# Fitting a helical minibinder to the tryptophans of a protease

A tryptophan in a short helix of the target, the nickel-type superoxide dismutase maturation protease from Streptosporangiaceae, lay at the centre of the site studied here. A 73-residue minibinder was set against it and altered round by round. Each variant was compared with the baseline, the best design up to that point. All structures and outcomes below came from a structural model and are plausible predictions that have not been verified by experiment.

Target sequence: MRVRVEGESMSPALRPGDWLVVRRRARVRPGDVVVARLPGDSATMIVKRAAWADGDGWWLESDNQRAPGRRDSWDFGAVSASLVVGRVLFRYWPPRRGALRRAGH

Starting binder sequence: QPSAPFAELTMYEHLKKRLPGNGRARRRFRARLARVAREVEEAAAGGPLTEEQRKEFRRKFHEIYLEWREAAA

Computed backbone of the complex, before any changes:
Amino acid sequence: MRVRVEGESMSPALRPGDWLVVRRRARVRPGDVVVARLPGDSATMIVKRAAWADGDGWWLESDNQRAPGRRDSWDFGAVSASLVVGRVLFRYWPPRRGALRRAGH
Amino acid sequence: QPSAPFAELTMYEHLKKRLPGNGRARRRFRARLARVAREVEEAAAGGPLTEEQRKEFRRKFHEIYLEWREAAA
């Protein structure tokens, strides 16, 4: 599955226009980047970092807490595992040296 | 003596684990987190938290976390 990043909420690790390779239904661990459906609007997909497991779901966070229009678990709480579409494996395009993984994850 | 965790107390434990290193800054942010956690326990003693209370506690934890990230940068 390929996904294009929109907005600045995952900057600097992911920037607008980045193309991602996503493994659907992959196991998620703390520090992974995931694609999930927005709670309350399952037609909208979001890209967030899985911070910790919370019940049967995940606390999902934007890397850039100052991004305009940012919404994550600080706004809507933990996200059910059923809404997590998959794990981002890597940025396919453009070619750029940037850590997808975060220090300390 | 662990109490039954509310989601907000689980959040406190995770944020406490995120405080890097040692020193005065870490102690300050930990103390601020602990104060909010006590407010959660006090509010929950009167019954289940309302959704409005949950949002307010989440906001308080979020502010501390953001300030800590700025101080650690």

The central tryptophan was the target's W74, accompanied by W52 and W59 on nearby strands. The binder's first helix presented M11, H14, L15 and R18 to this aromatic surface. Its third helix ran past W74 toward a target loop containing D63, Q65 and R66.

## The aromatic patch and the adjoining loop

Round 1 introduced L15G in the binder's first helix, and the variant was expected to be a much weaker binder. The leucine had rested against the target's W52 and W74; with glycine, the model could not place the binder reliably. Glycine offers no side chain to cover aromatic rings and also destabilizes helices, so both effects may have contributed. The starting design remained the baseline.

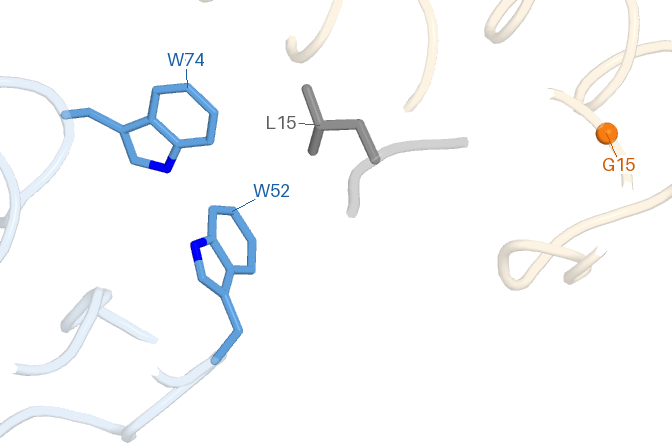
L15G, overlaid on the earlier pose near the target's W52 and W74, with the old side chain in gray, the new residue in orange and target residues in blue. These views use one predicted model apiece and draw its polar contacts as dashes; the text counts only contacts that most of the models share.

In round 2, R69G in the third helix left predicted binding about the same and was not kept. The arginine had donated a hydrogen bond to the backbone of the target's D63, but it also lay near the similarly charged R102. Glycine only grazed the target's R66, and the binder's R18, Y65 and E70 each lost an interaction. Relief of charge repulsion may have offset these losses.

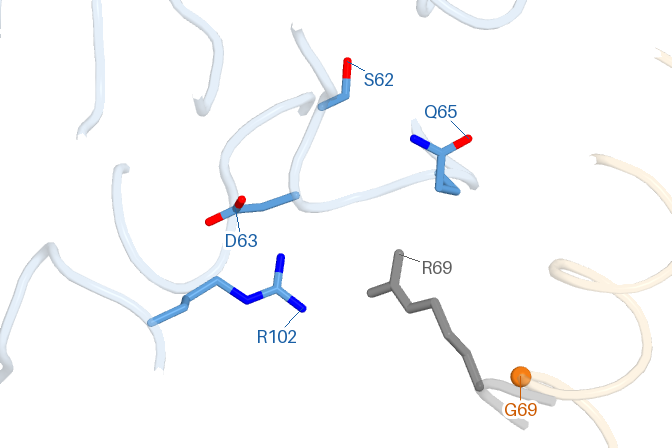
R69G beside the target's S62, D63, Q65 and R102.

Round 3 combined M11I, L15E and H62N, giving what was expected to be a far weaker binder. Previously, the binder's M11 had touched all three target tryptophans, L15 had met W52 and W74, and H62 had lain against W74 while hydrogen bonding to the target's Q65. The variant had no dependable docked position and was discarded. A carboxylate at position 15 would suit the aromatic surface poorly, but the damage could not be assigned to any single substitution.

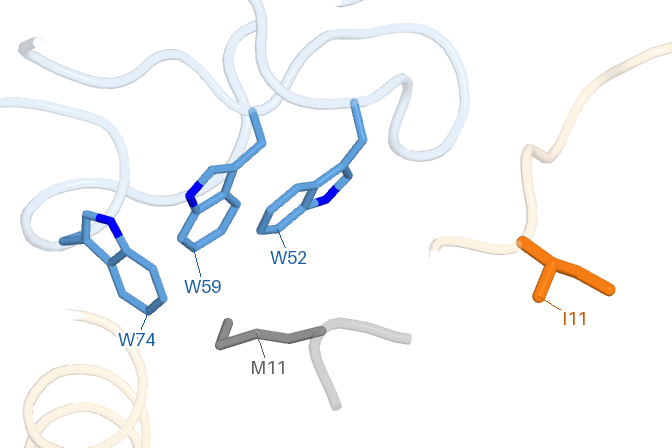
M11I, overlaid on the earlier pose, with the target's W52, W59 and W74.

Neither a stronger nor a weaker binder was expected from E70D, the third-helix substitution of round 4. Glutamate had formed a salt bridge with the target's R66, whereas the shorter aspartate made no lasting contact. The binder's Y65 also lost its contact with W74, and its R69 lost the bond to D63. These interactions appeared dispensable in this setting, and the baseline stood.

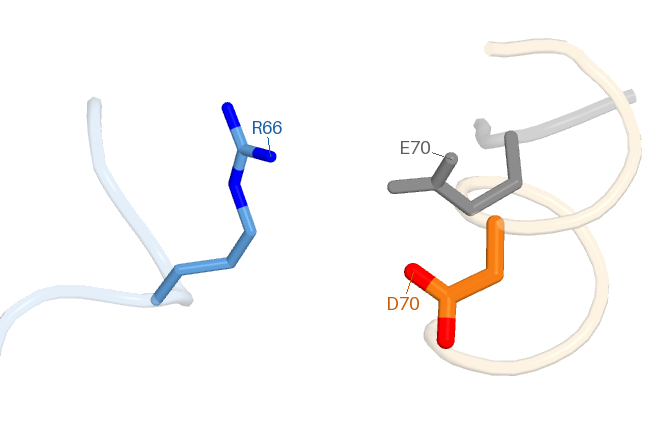
E70D near the target's R66.

## The first helix and the rim of the site

Round 5 made F6R, near the start of the first helix, and the result was expected to be a stronger binder. Neither phenylalanine nor arginine touched the target consistently at this stage, and the binder's R18 and Y65 slipped away from W52 and W74, respectively. The contacts therefore did not explain the gain. F6R entered the baseline.

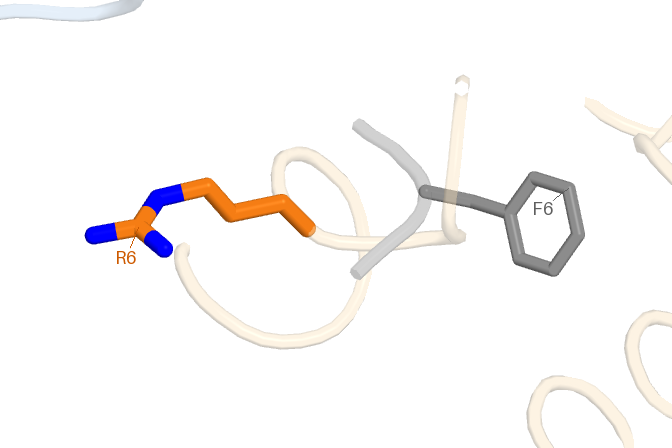
F6R, with no target residue close enough to be drawn.

With H14V in round 6, the design was expected to be a weaker binder. Valine lay against the target's W52 just as histidine had, and the binder's Y65 even gained a hydrogen bond to the target's E61 and renewed its contact with W74. The contacts gave no reason for the decline, although valine's branching close to the backbone generally suits helices poorly. Histidine stayed.

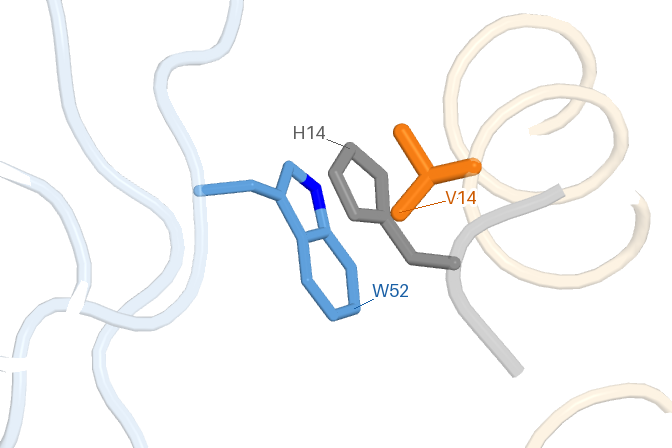
H14V against the target's W52.

Round 7 tested E70W, which was expected to bind about as well as the baseline. The salt bridge with the target's R66 gave way to an indole ring lying against that arginine. Aromatic rings can associate favorably with arginine, so one modest interaction may have replaced another. The substitution was not retained.

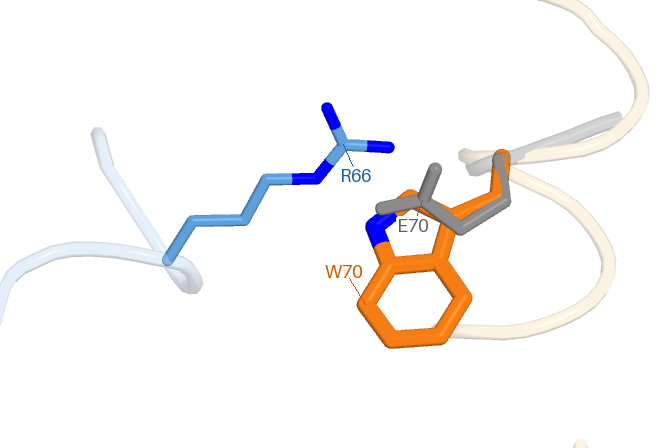
E70W beside the target's R66.

A stronger binder was expected from H14Q in round 8. Glutamine preserved the contact that histidine had made with the target's W52. Its flexible, neutral side chain may have fitted the ring better, and it favors a helix more than histidine or valine does. H14Q was carried forward.

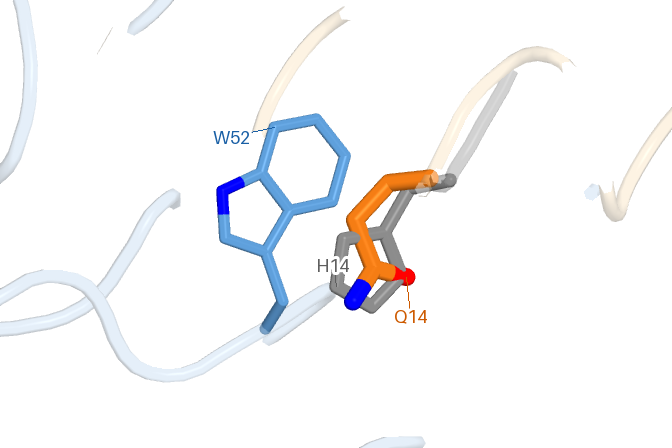
H14Q against the target's W52.

Round 9 changed the same position again with Q14K, and this variant was expected to be a weaker binder than the new baseline. Lysine still reached the target's W52 and also forms helices readily, so neither property alone accounted for the preferences here. Its positive charge, one turn from the binder's R18, may have been unfavorable. Glutamine was kept.

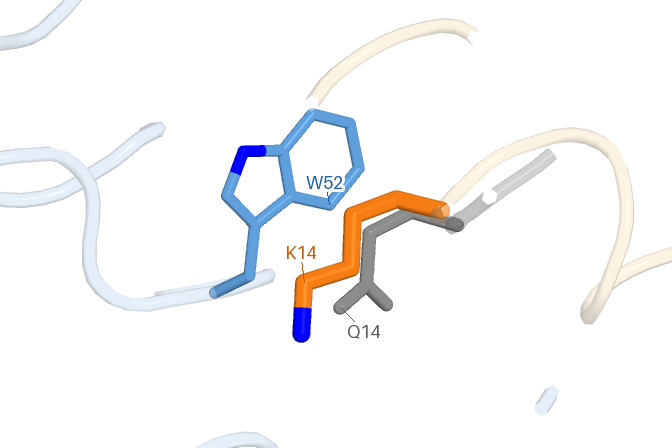
Q14K against the target's W52.

The first-helix substitution L9R, in round 10, was expected to give a stronger binder. Neither the old nor the new side chain had a persistent partner on the target. As with F6R, arginine replaced a hydrophobic residue, which might have benefited the binder's own surface, but the contacts offered no explanation. L9R joined the baseline.

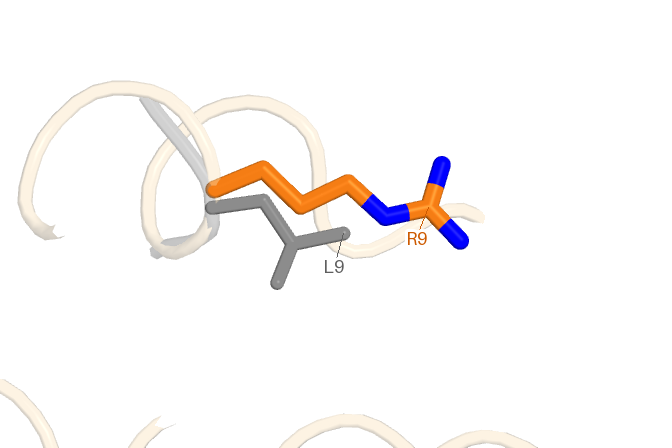
L9R, with no target residue near enough to appear.

## The charged borders and the third helix

Round 11 brought R18E to the first helix, and a much weaker binder was expected. Arginine had leaned on the target's W52 and formed a salt bridge with its E61. Glutamate lost both interactions and put a negative charge beside that same carboxylate, while the binder's T10 also left W52. New contacts from the binder's M11 to W74 and from its Y65 to E61 did not compensate. Turning attraction into repulsion was the likeliest cause, and R18 stayed.

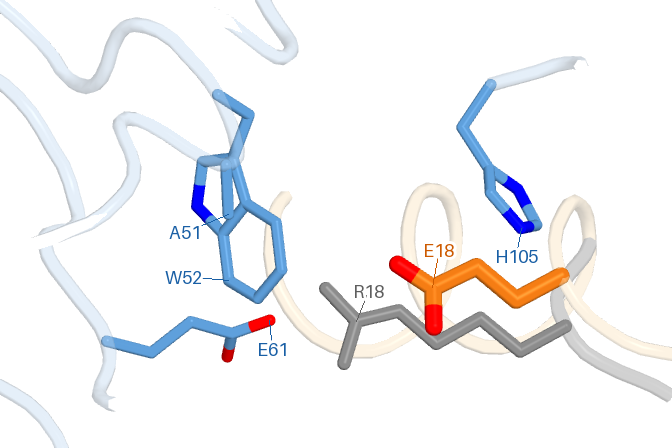
R18E among the target's A51, W52, E61 and H105.

E70D returned in round 12, with essentially no change in expected binding. This time aspartate maintained the salt bridge to the target's R66. Since round 4 had given a similar outcome without that bridge, the pairing probably contributed little. The baseline kept its glutamate.

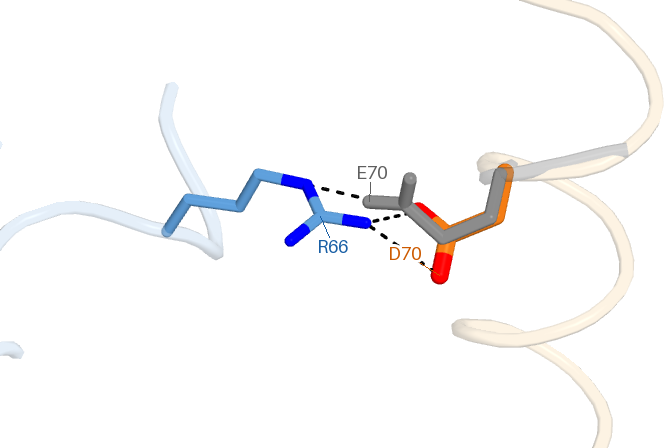
E70D with the target's R66.

Round 13 combined E13R, H62R and Y65W, and the variant was expected to be a stronger binder. Position 13, in the first helix, had no regular target contact before or after. In the third helix, R62 preserved histidine's contact with W74 and its hydrogen bond to the target's Q65, and added a bond to the backbone of Q65, despite approaching the target's positively charged R70. The binder's Y65 had touched only W74, whereas the larger W65 spread across the target's E61, Q65 and W74. The binder's M11 also regained W74. Broader coverage and extra hydrogen bonding plausibly helped, but the individual contributions were not separated. All three substitutions were carried forward.

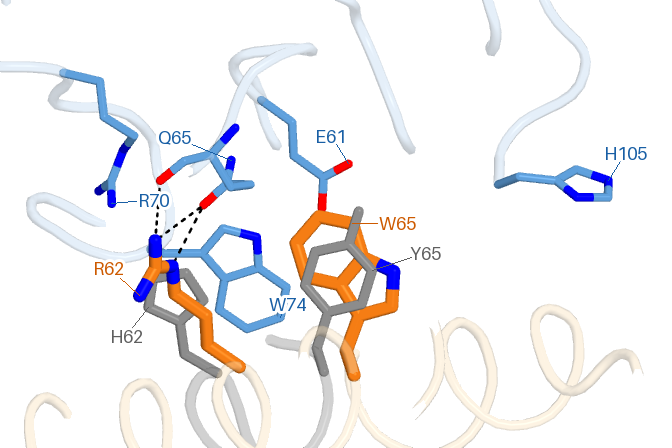
H62R and Y65W with the target's E61, Q65, R70, W74 and H105.

In round 14, E70D was applied to this new baseline and was again expected to be a comparable binder. Either acidic side chain paired with the target's R66, suggesting that length mattered little at this edge of the site. It was not adopted.

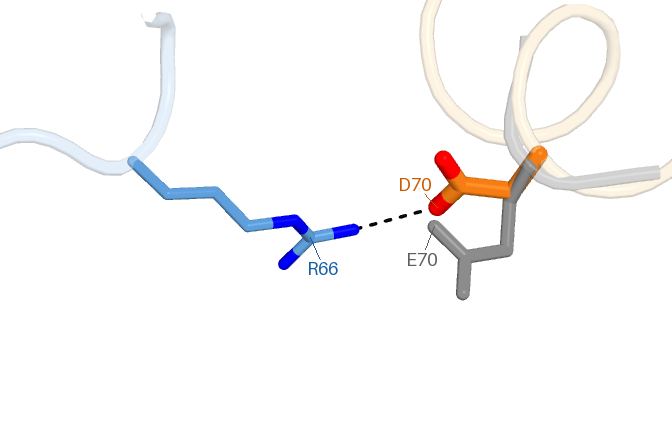
E70D facing the target's R66.

## Around the target's W74

Round 15 substituted L15I in the first helix, leaving expected binding roughly level. Isoleucine met the target's W74 as leucine did. Set beside the glycine result, this suggested that the position needed hydrophobic bulk but tolerated a change of shape. Leucine remained in the baseline.

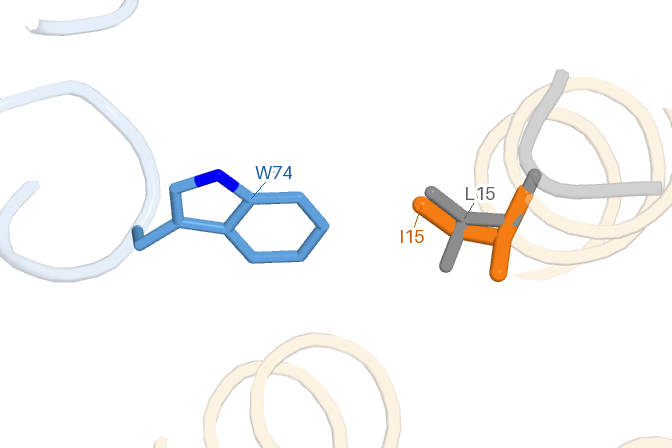
L15I against the target's W74.

W65L, in the third helix, was expected to make a weaker binder in round 16. The tryptophan had covered the target's E61, Q65 and W74, but leucine only brushed W74, and the binder's M11 lost its contact with that ring. Hydrophobic character alone seemed insufficient without a broad aromatic face. This supported keeping W65, although it did not show how much Y65W had contributed in round 13.

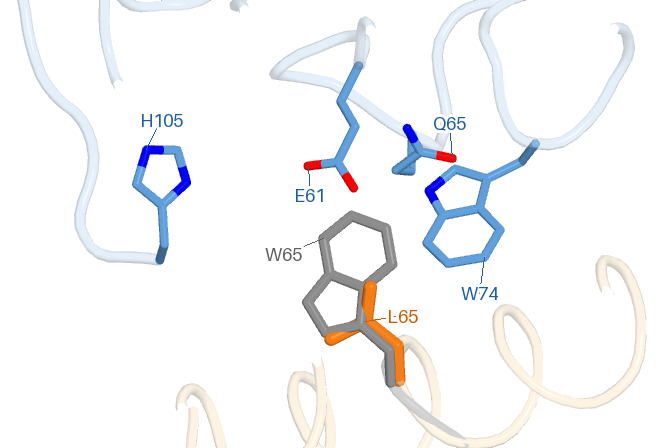
W65L with the target's E61, Q65, W74 and H105.

For M11S in round 17, the expectation was a binder of similar strength. Methionine had nestled against the target's W59 and W74, whereas the small, polar serine made only glancing contact with these and W52. The binder's T10 lost W52, and its R6 lost a salt bridge with the target's D54 that was present in this baseline. The contacts did not explain why these losses cost so little. The substitution was not kept.

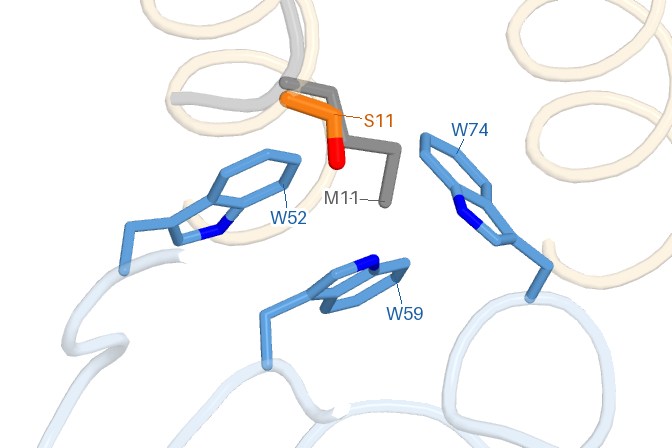
M11S near the target's W52, W59 and W74.

## The assembled interface

The best design was the one from round 13, carrying F6R, L9R, E13R, H14Q, H62R and Y65W. It was expected to be a much stronger binder than the starting design, and its interface was modelled with confidence.

Final binder sequence: QPSAPRAERTMYRQLKKRLPGNGRARRRFRARLARVAREVEEAAAGGPLTEEQRKEFRRKFREIWLEWREAAA

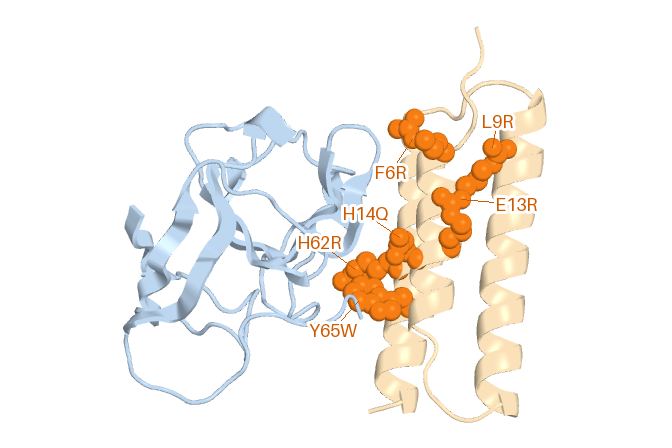
The final complex, with the target in pale blue, the binder in pale orange and side chains that differ from the start as orange spheres.

The predictions favored a binder that surrounded the target's W74. A bulky aliphatic residue, leucine or isoleucine, suited binder position 15, and a large aromatic suited position 65. The binder's R62 bridged W74 and the target's Q65, although it was only tested alongside other substitutions. The binder's R58 and F61 also lay against W74, with R58 hydrogen bonding to the backbone of W74 and D75, but neither was varied.

Along the first helix, the predictions favored neutral glutamine at position 14 against the target's W52 and a positive residue at position 18 opposite the target's E61. Arginine was also preferred at binder positions 6 and 9, for less certain reasons. Positions 11, 69 and 70 tolerated the single substitutions tried. The choices to avoid were glycine at 15, a negative charge at 18, valine or lysine at 14, and leucine in place of the aromatic ring at 65.